# Binder design against a DUF3168 domain-containing protein from Eubacteriales

Target sequence: MIDIESTVFNQVANAFDAAYPNGSRYGEQTTSPPRFPCLTLEQVDNYTYQKSLDAEHQEHDAWVVFEVNVYSNLTSGAKQQCKAIMQLVDQQLQGLNFTRMFCNPAKNADKRYFRMTARYQAVVSEDYIIYRQ

Starting binder: QPKVLELRNRSERLFVRALMRLFRRNGSSADVRRAARRLGIPPKRARLIERAAKAARQGDLLITAAN

Co-folded model of the target and the binder:
Amino acid sequence: MIDIESTVFNQVANAFDAAYPNGSRYGEQTTSPPRFPCLTLEQVDNYTYQKSLDAEHQEHDAWVVFEVNVYSNLTSGAKQQCKAIMQLVDQQLQGLNFTRMFCNPAKNADKRYFRMTARYQAVVSEDYIIYRQ
Amino acid sequence: QPKVLELRNRSERLFVRALMRLFRRNGSSADVRRAARRLGIPPKRARLIERAAKAARQGDLLITAAN
């Protein structure tokens, strides 16, 4: 019903592309990034509910969650690069009224790259307004 | 055009709500101007918000609320 996934992805991806023109980015998590650094951003939850705004106004809002993964294969400083990418992502999503739920290093079977994962949430109205929390 | 528009107050949020209803019902430009006047939104700001609301429906812009 309420869908902002592609628009949020493009906002973050544009900032990422400007900072890392040789990197890659996708709308879903990957185990095989083709180029590094890599960014993925995917909506992983969209819970719709009805909210009364006042006596005469009701709306359907959505609690939305985005999952972010960042990948670096630098032989030195991979963790620092992932943290820098996550800071860039945080600036974009905070500017869209999203709140970070967590941001942590992630385990992967492939040790040739370092990965960090985060989740961000917001409430969005049926009129596409992302509310401040 | 901006990729993000921040709404300043409750009147602007209510204006976006009114716009979305008018878009679904093919409301006239006169209806849009009347809604803006009722909510106290200056004409230049109302035109900006109307363009943003149309863009948001198309997935080309994001709208946030300041409070």

All structures here were computed rather than measured, so every effect on binding is a prediction.

## The C-terminal strand and nearby loops

Trial 1 made the binder edits L61->M and A65->E, and predicted binding was much weaker. Loop position 61 only grazed target T7 with either side chain. In the second strand, E65 kept alanine's backbone hydrogen bonds to target N97 and I130 and its packing on Y131, adding a bond to the R132 backbone. Elsewhere, binder R10 lost its salt bridge to target D54, which may have contributed. The starting binder remained the working design.

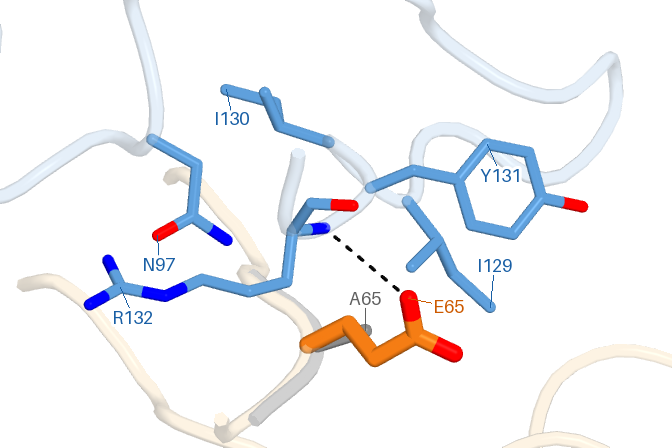
A65->E beside target N97, I130, Y131 and R132, with the old side chain in gray, the new in orange and target residues in blue. Each close-up shows one of several predicted models, with close polar atoms joined by dashes; the description keeps to bonds found in a majority of the models.

With K3->R and L61->Y, trial 2 ranked higher, and both edits entered the working design. These loop positions made only glancing contact before and after, 3 with target Q11 and 61 with target T7. Binder M20 gained packing on target Y128, perhaps through a subtle shift in pose, but neither edit could be credited alone.

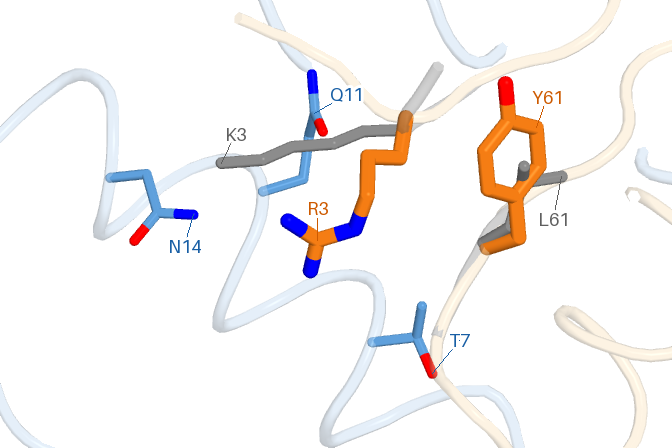
K3->R and L61->Y near target T7, Q11 and N14.

Trial 3 combined L7->D, L62->V and I63->Y. It ranked far lower and gave no reliable complex. Binder L7 had rested on target I129, L62 had covered T7, V8 and L96, and the I63 backbone had paired with I130. Placing a charge against isoleucine while shortening another hydrophobic anchor plausibly undermined the interface.

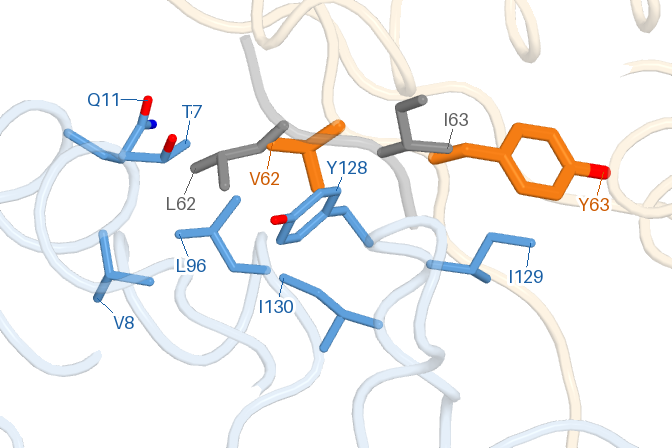
L62->V and I63->Y with target T7, V8, L96, I129 and I130.

## The first helix and neighboring strands

L14->R and I63->V reduced predicted binding in trial 4. Helix position 14 had no lasting target contact in either form, and V63 preserved the backbone pairing with target I130. Binder R57 and T64 even gained packing on target Y128 and I130, respectively, so the contacts did not explain the decline.

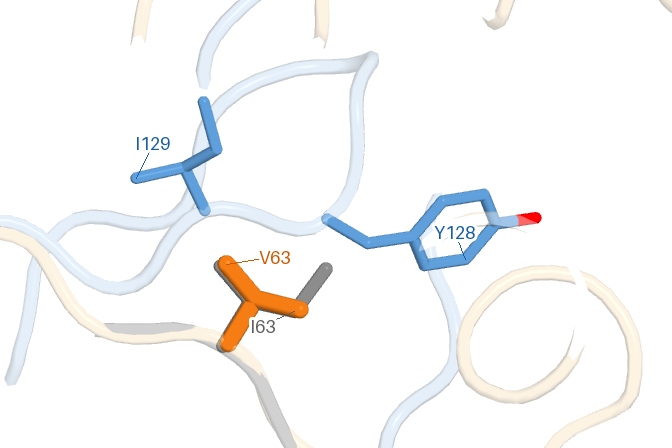
I63->V next to target Y128 and I129.

Trial 5, carrying L7->E, R10->F and R21->Y, underperformed badly in silico, and its placement on the target was uncertain. The edits again set an acid where leucine had met target I129. They also removed the charge that paired binder R10 with target D54, and another at the edge of target E126 and D127. Any of these could have mattered.

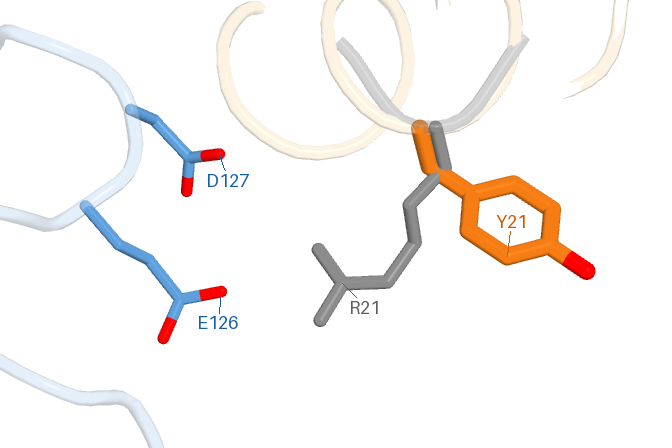
R21->Y near target E126 and D127, with the variant laid onto the earlier design's pose.

Predicted binding was weaker after P2->L and R13->L in trial 6. Loop position 2 gave up its light touch on target Q11, while helix position 13 still skimmed I129 and Y131. Binder R17 gained a hydrogen bond to target Y131 but stopped packing on D127, and M20 left Y128, suggesting a less snug fit for the helix.

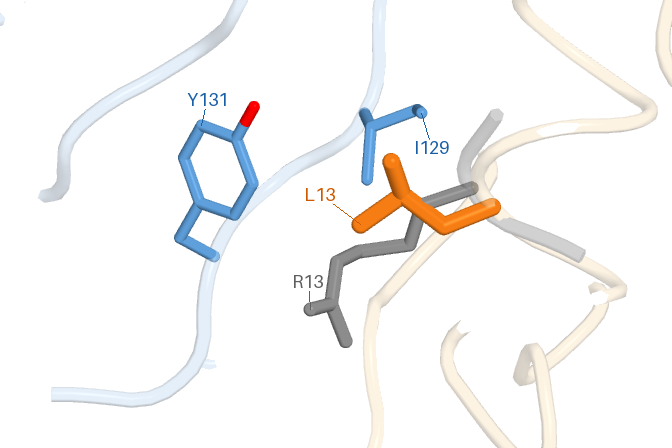
R13->L beside target I129 and Y131.

Trial 7 introduced M20->F, D60->K and A65->V and ranked far below the working design. No trustworthy pose emerged. Flexible M20 had lain against target D127 and Y128, D60 had brushed T7, and A65 had fitted against Y131 within the paired strand. A rigid ring at 20 or a branched side chain at 65 may have crowded these sites.

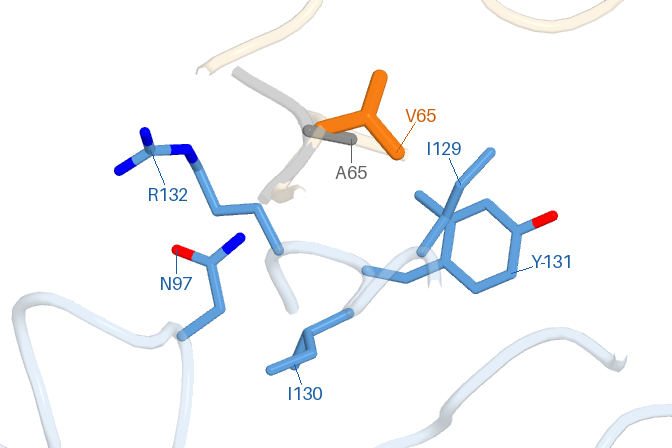
A65->V among target N97, I130, Y131 and R132.

## The second strand, the tail and the charged contacts

In trial 8, R21->K and L62->N greatly reduced predicted binding. K21 lost arginine's marginal contact with target E126 and D127. N62 hydrogen-bonded to target T7 and still packed on T7 and L96, but no longer on V8. Binder G59 and A66 lost backbone bonds to target T7 and R132, and R17 lost its salt bridge to E59. An amide was probably a poor substitute for leucine on this largely nonpolar patch.

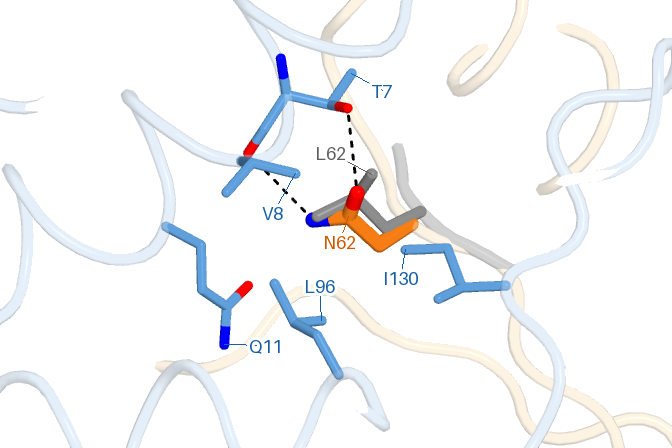
L62->N against target T7, V8, Q11 and L96.

R21->A with A66->K, in trial 9, also ranked far lower. A21 no longer reached target E126 and D127. In the tail, K66 packed on target R132 instead of forming alanine's backbone hydrogen bond, and binder A65 now bonded to the R132 backbone. Removing a positive charge near acids and adding one beside arginine could both have been unfavorable.

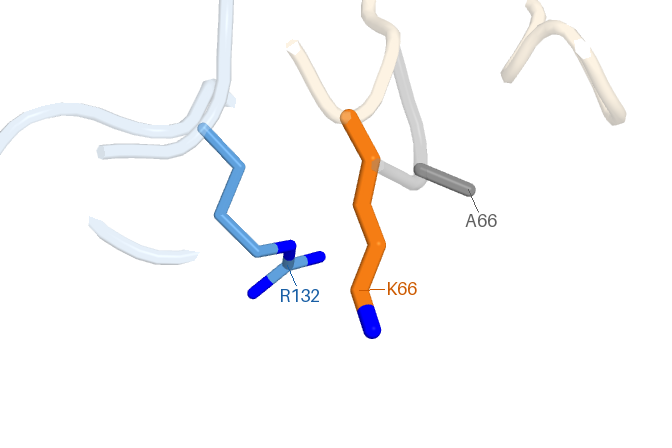
A66->K beside target R132.

Trial 10 made L5->P, R24->K and I63->L, and predicted binding fell steeply. L63 kept the backbone pairing with target I130 and added packing on I129, while K24 lost a faint contact with D127. Position 5 had no stable target contact, but proline lacks a backbone NH and may have distorted the first strand. Consistent with that, neighboring V4 left target L96. Binder R17 and M20 also lost packing on target D127 and Y128.

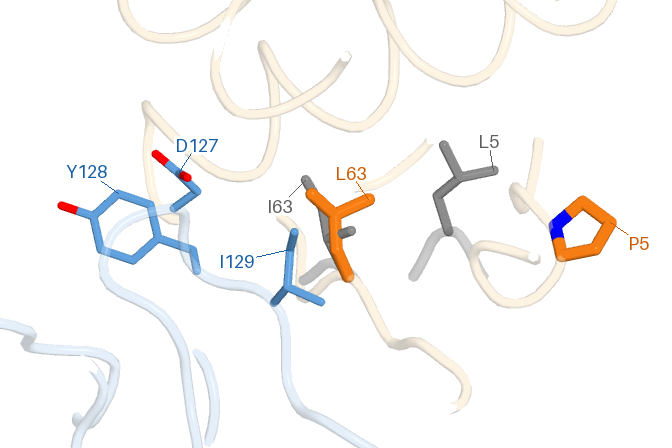
I63->L and L5->P, shown with target D127, Y128 and I129.

The R10->K and A66->L variant of trial 11 underperformed by a wide margin in silico. K10 retained the salt bridge to target D54 and added packing there, though binder R17 lost its bridge to E59. Like lysine before it, L66 packed on target R132 in place of the backbone hydrogen bond. This hinted that bulk at 66, whatever its charge, shifted the tail.

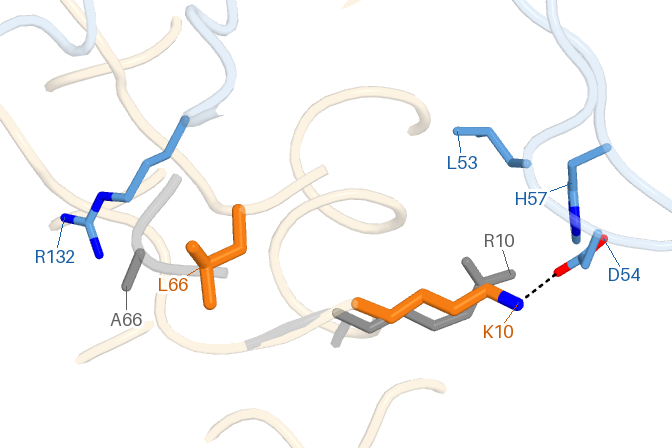
R10->K and A66->L with target L53, D54, H57 and R132.

Trial 12 paired the reversion R3->K with R57->M and L62->Y, and ranked lower. Positions 3 and 57 lost their light contacts with target Q11 and Y128. Y62 hydrogen-bonded to target T7 and Q11 and kept packing on L96, but lost V8. Binder P2 settled onto target Q11, G95 and L96 as V4 left L96, while R17 lost its bridge to E59 and M20 left Y128. The new polar contacts apparently did not offset these losses.

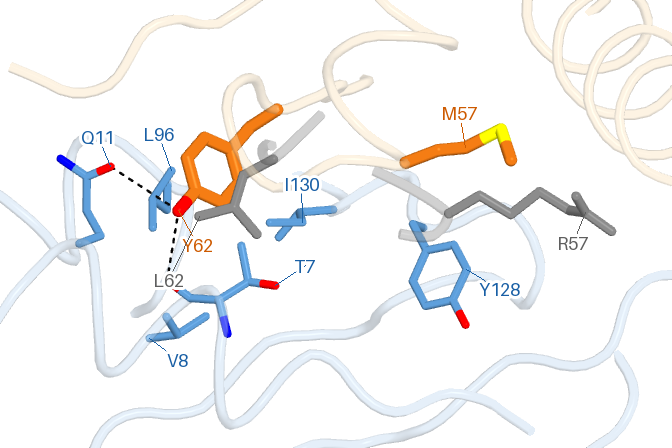
L62->Y and R57->M with target T7, V8, Q11, L96 and Y128.

Predicted binding was far weaker in trial 13, with R10->K, V16->I and R21->E. Helix residue I16 packed on target I129 as valine had, but this time K10 did not hold target D54. E21 made no lasting contact and may have been repelled by target E126 and D127. Binder R17 and M20 again lost packing on target D127 and Y128.

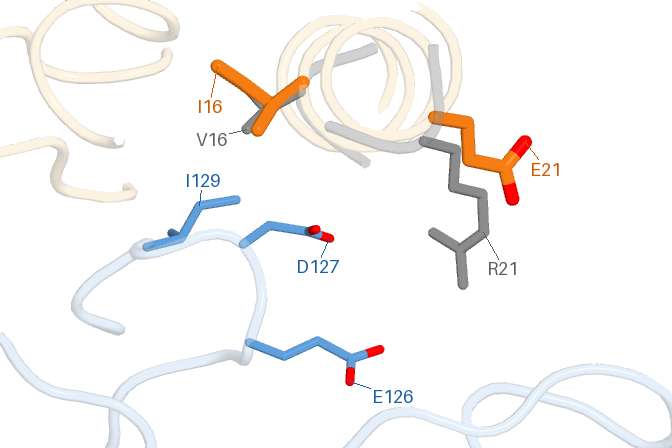
V16->I and R21->E near target E126, D127 and I129.

## The first strand and the contacts around target T7 and I129

Trial 14 tested L5->S, P42->S and Y61->L, and ranked much lower. Positions 5 and 42 had no persistent target contact, and L61 grazed target T7 as tyrosine had. Even so, binder M20 and A65 lost packing on target Y128 and Y131. The serines may have affected the binder's own fold, but the edited residues' contacts offered no explanation.

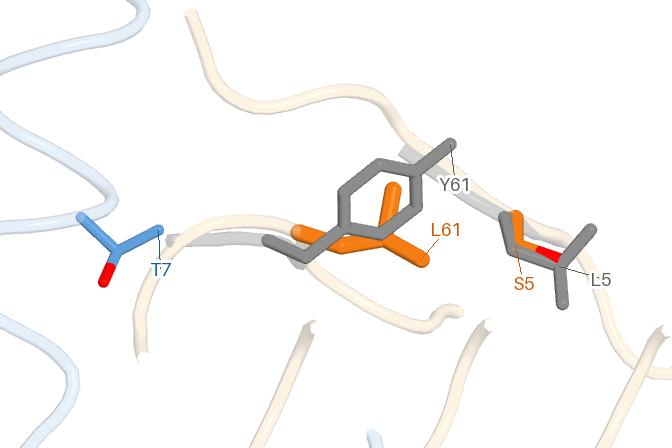
Y61->L and L5->S, shown with target T7.

V4->L, D60->N and L62->I left predicted binding much reduced in trial 15. L4 only skimmed target G95 and L96, whereas valine had packed on L96. N60 remained marginal to T7. I62 kept T7 and L96 and reached Q11 and I130, but lost V8. Binder A65 and A66 also lost hydrogen bonds to target N97 and R132. Shape, as well as hydrophobicity, seemed to matter here.

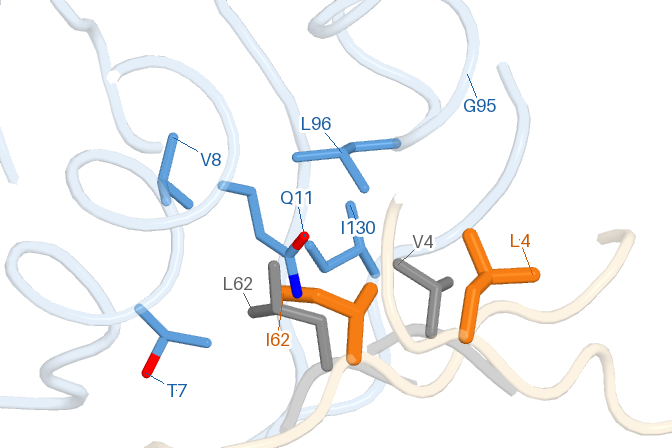
L62->I and V4->L against target T7, V8, G95, L96 and I130.

Trial 16 brought together R24->K, D60->N and Y61->A and outperformed the working design in silico, so all three were carried forward. K24 and N60 gave up faint contacts with target D127 and T7, while A61 still brushed T7. Binder A56, in the third helix, gained packing on target Y128. A smaller, less charged loop may have let that helix settle, though no edit was isolated. R24->K and D60->N had each appeared in a lower-ranked variant, showing how a combination can mask a tolerated edit.

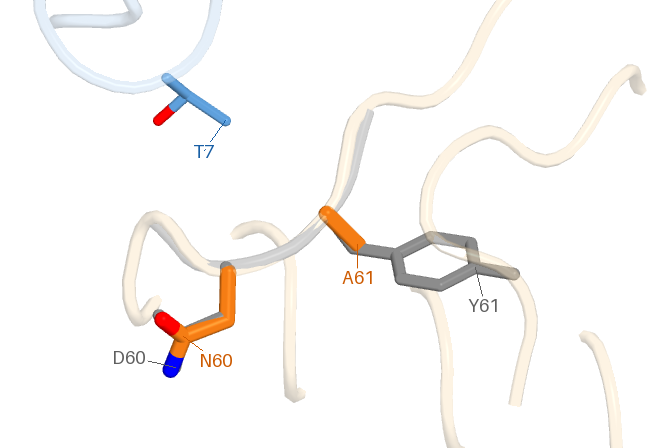
Y61->A and D60->N beside target T7.

With L7->I and A65->R, trial 17 showed far weaker predicted binding. I7 still packed on target I129, and R65 kept alanine's contacts while adding a backbone bond to R132. However, salt bridges present in the working design disappeared: binder E6 to target R132, and binder R21 to target E126 and D127. The larger residue at 65 may have displaced the binder.

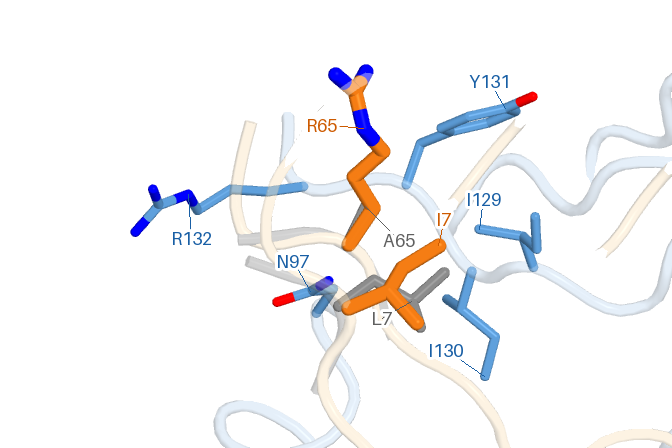
A65->R and L7->I with target N97, I129, I130, Y131 and R132.

## The final complex

The best design came from trial 16. It ranked above the start, had a confidently modeled interface, and carried K3->R, R24->K, D60->N and L61->A. In its model, binder R3 hydrogen-bonded to target Q11 and the T7 backbone.

Final binder: QPRVLELRNRSERLFVRALMRLFKRNGSSADVRRAARRLGIPPKRARLIERAAKAARQGNALITAAN

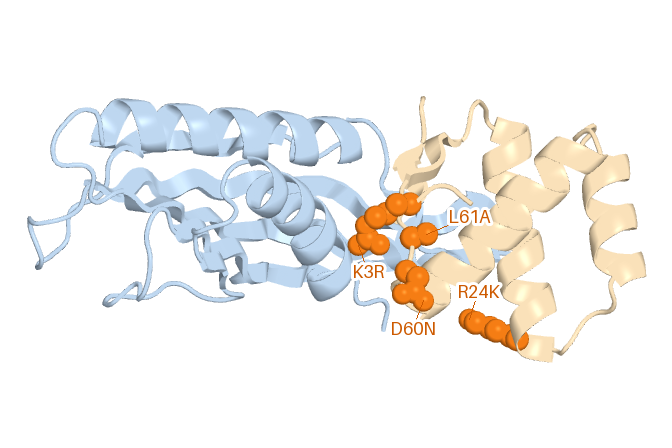
The whole final complex, with the target in pale blue, the binder in pale orange and side chains that differ from the start as orange spheres.

## What the target wants

Because every trial combined edits, these preferences are inferences. The predictions favored a binder strand whose backbone bonded to target I130 through positions 63 and 65, to N97 through 65, and to R132 through 66. Isoleucine at 63 and alanine at 65 and 66 fared best. Every variant with more bulk at 65 or 66 ranked far lower, even with added contacts.

They also favored closely fitted nonpolar side chains: binder L62 on target T7, V8 and L96, V4 and T64 on L96, L7 and V16 on I129, and M20 on D127 and Y128. Each modeled replacement of L62 that held a pose lost contact with V8. Around this core, the preferred design set arginines at 17 and 21 against the acidic target loop at E126 and D127, E6 against R132, and R3 by Q11. Peripheral positions 24, 60 and 61 had room for change.

The predictions argued against acids at binder positions 7 and 21, polar or reshaped side chains at 62, bulk at 65 and 66, and proline or serine at 5. Extra hydrogen bonds were a poor guide to rank when existing packing or salt bridges were lost.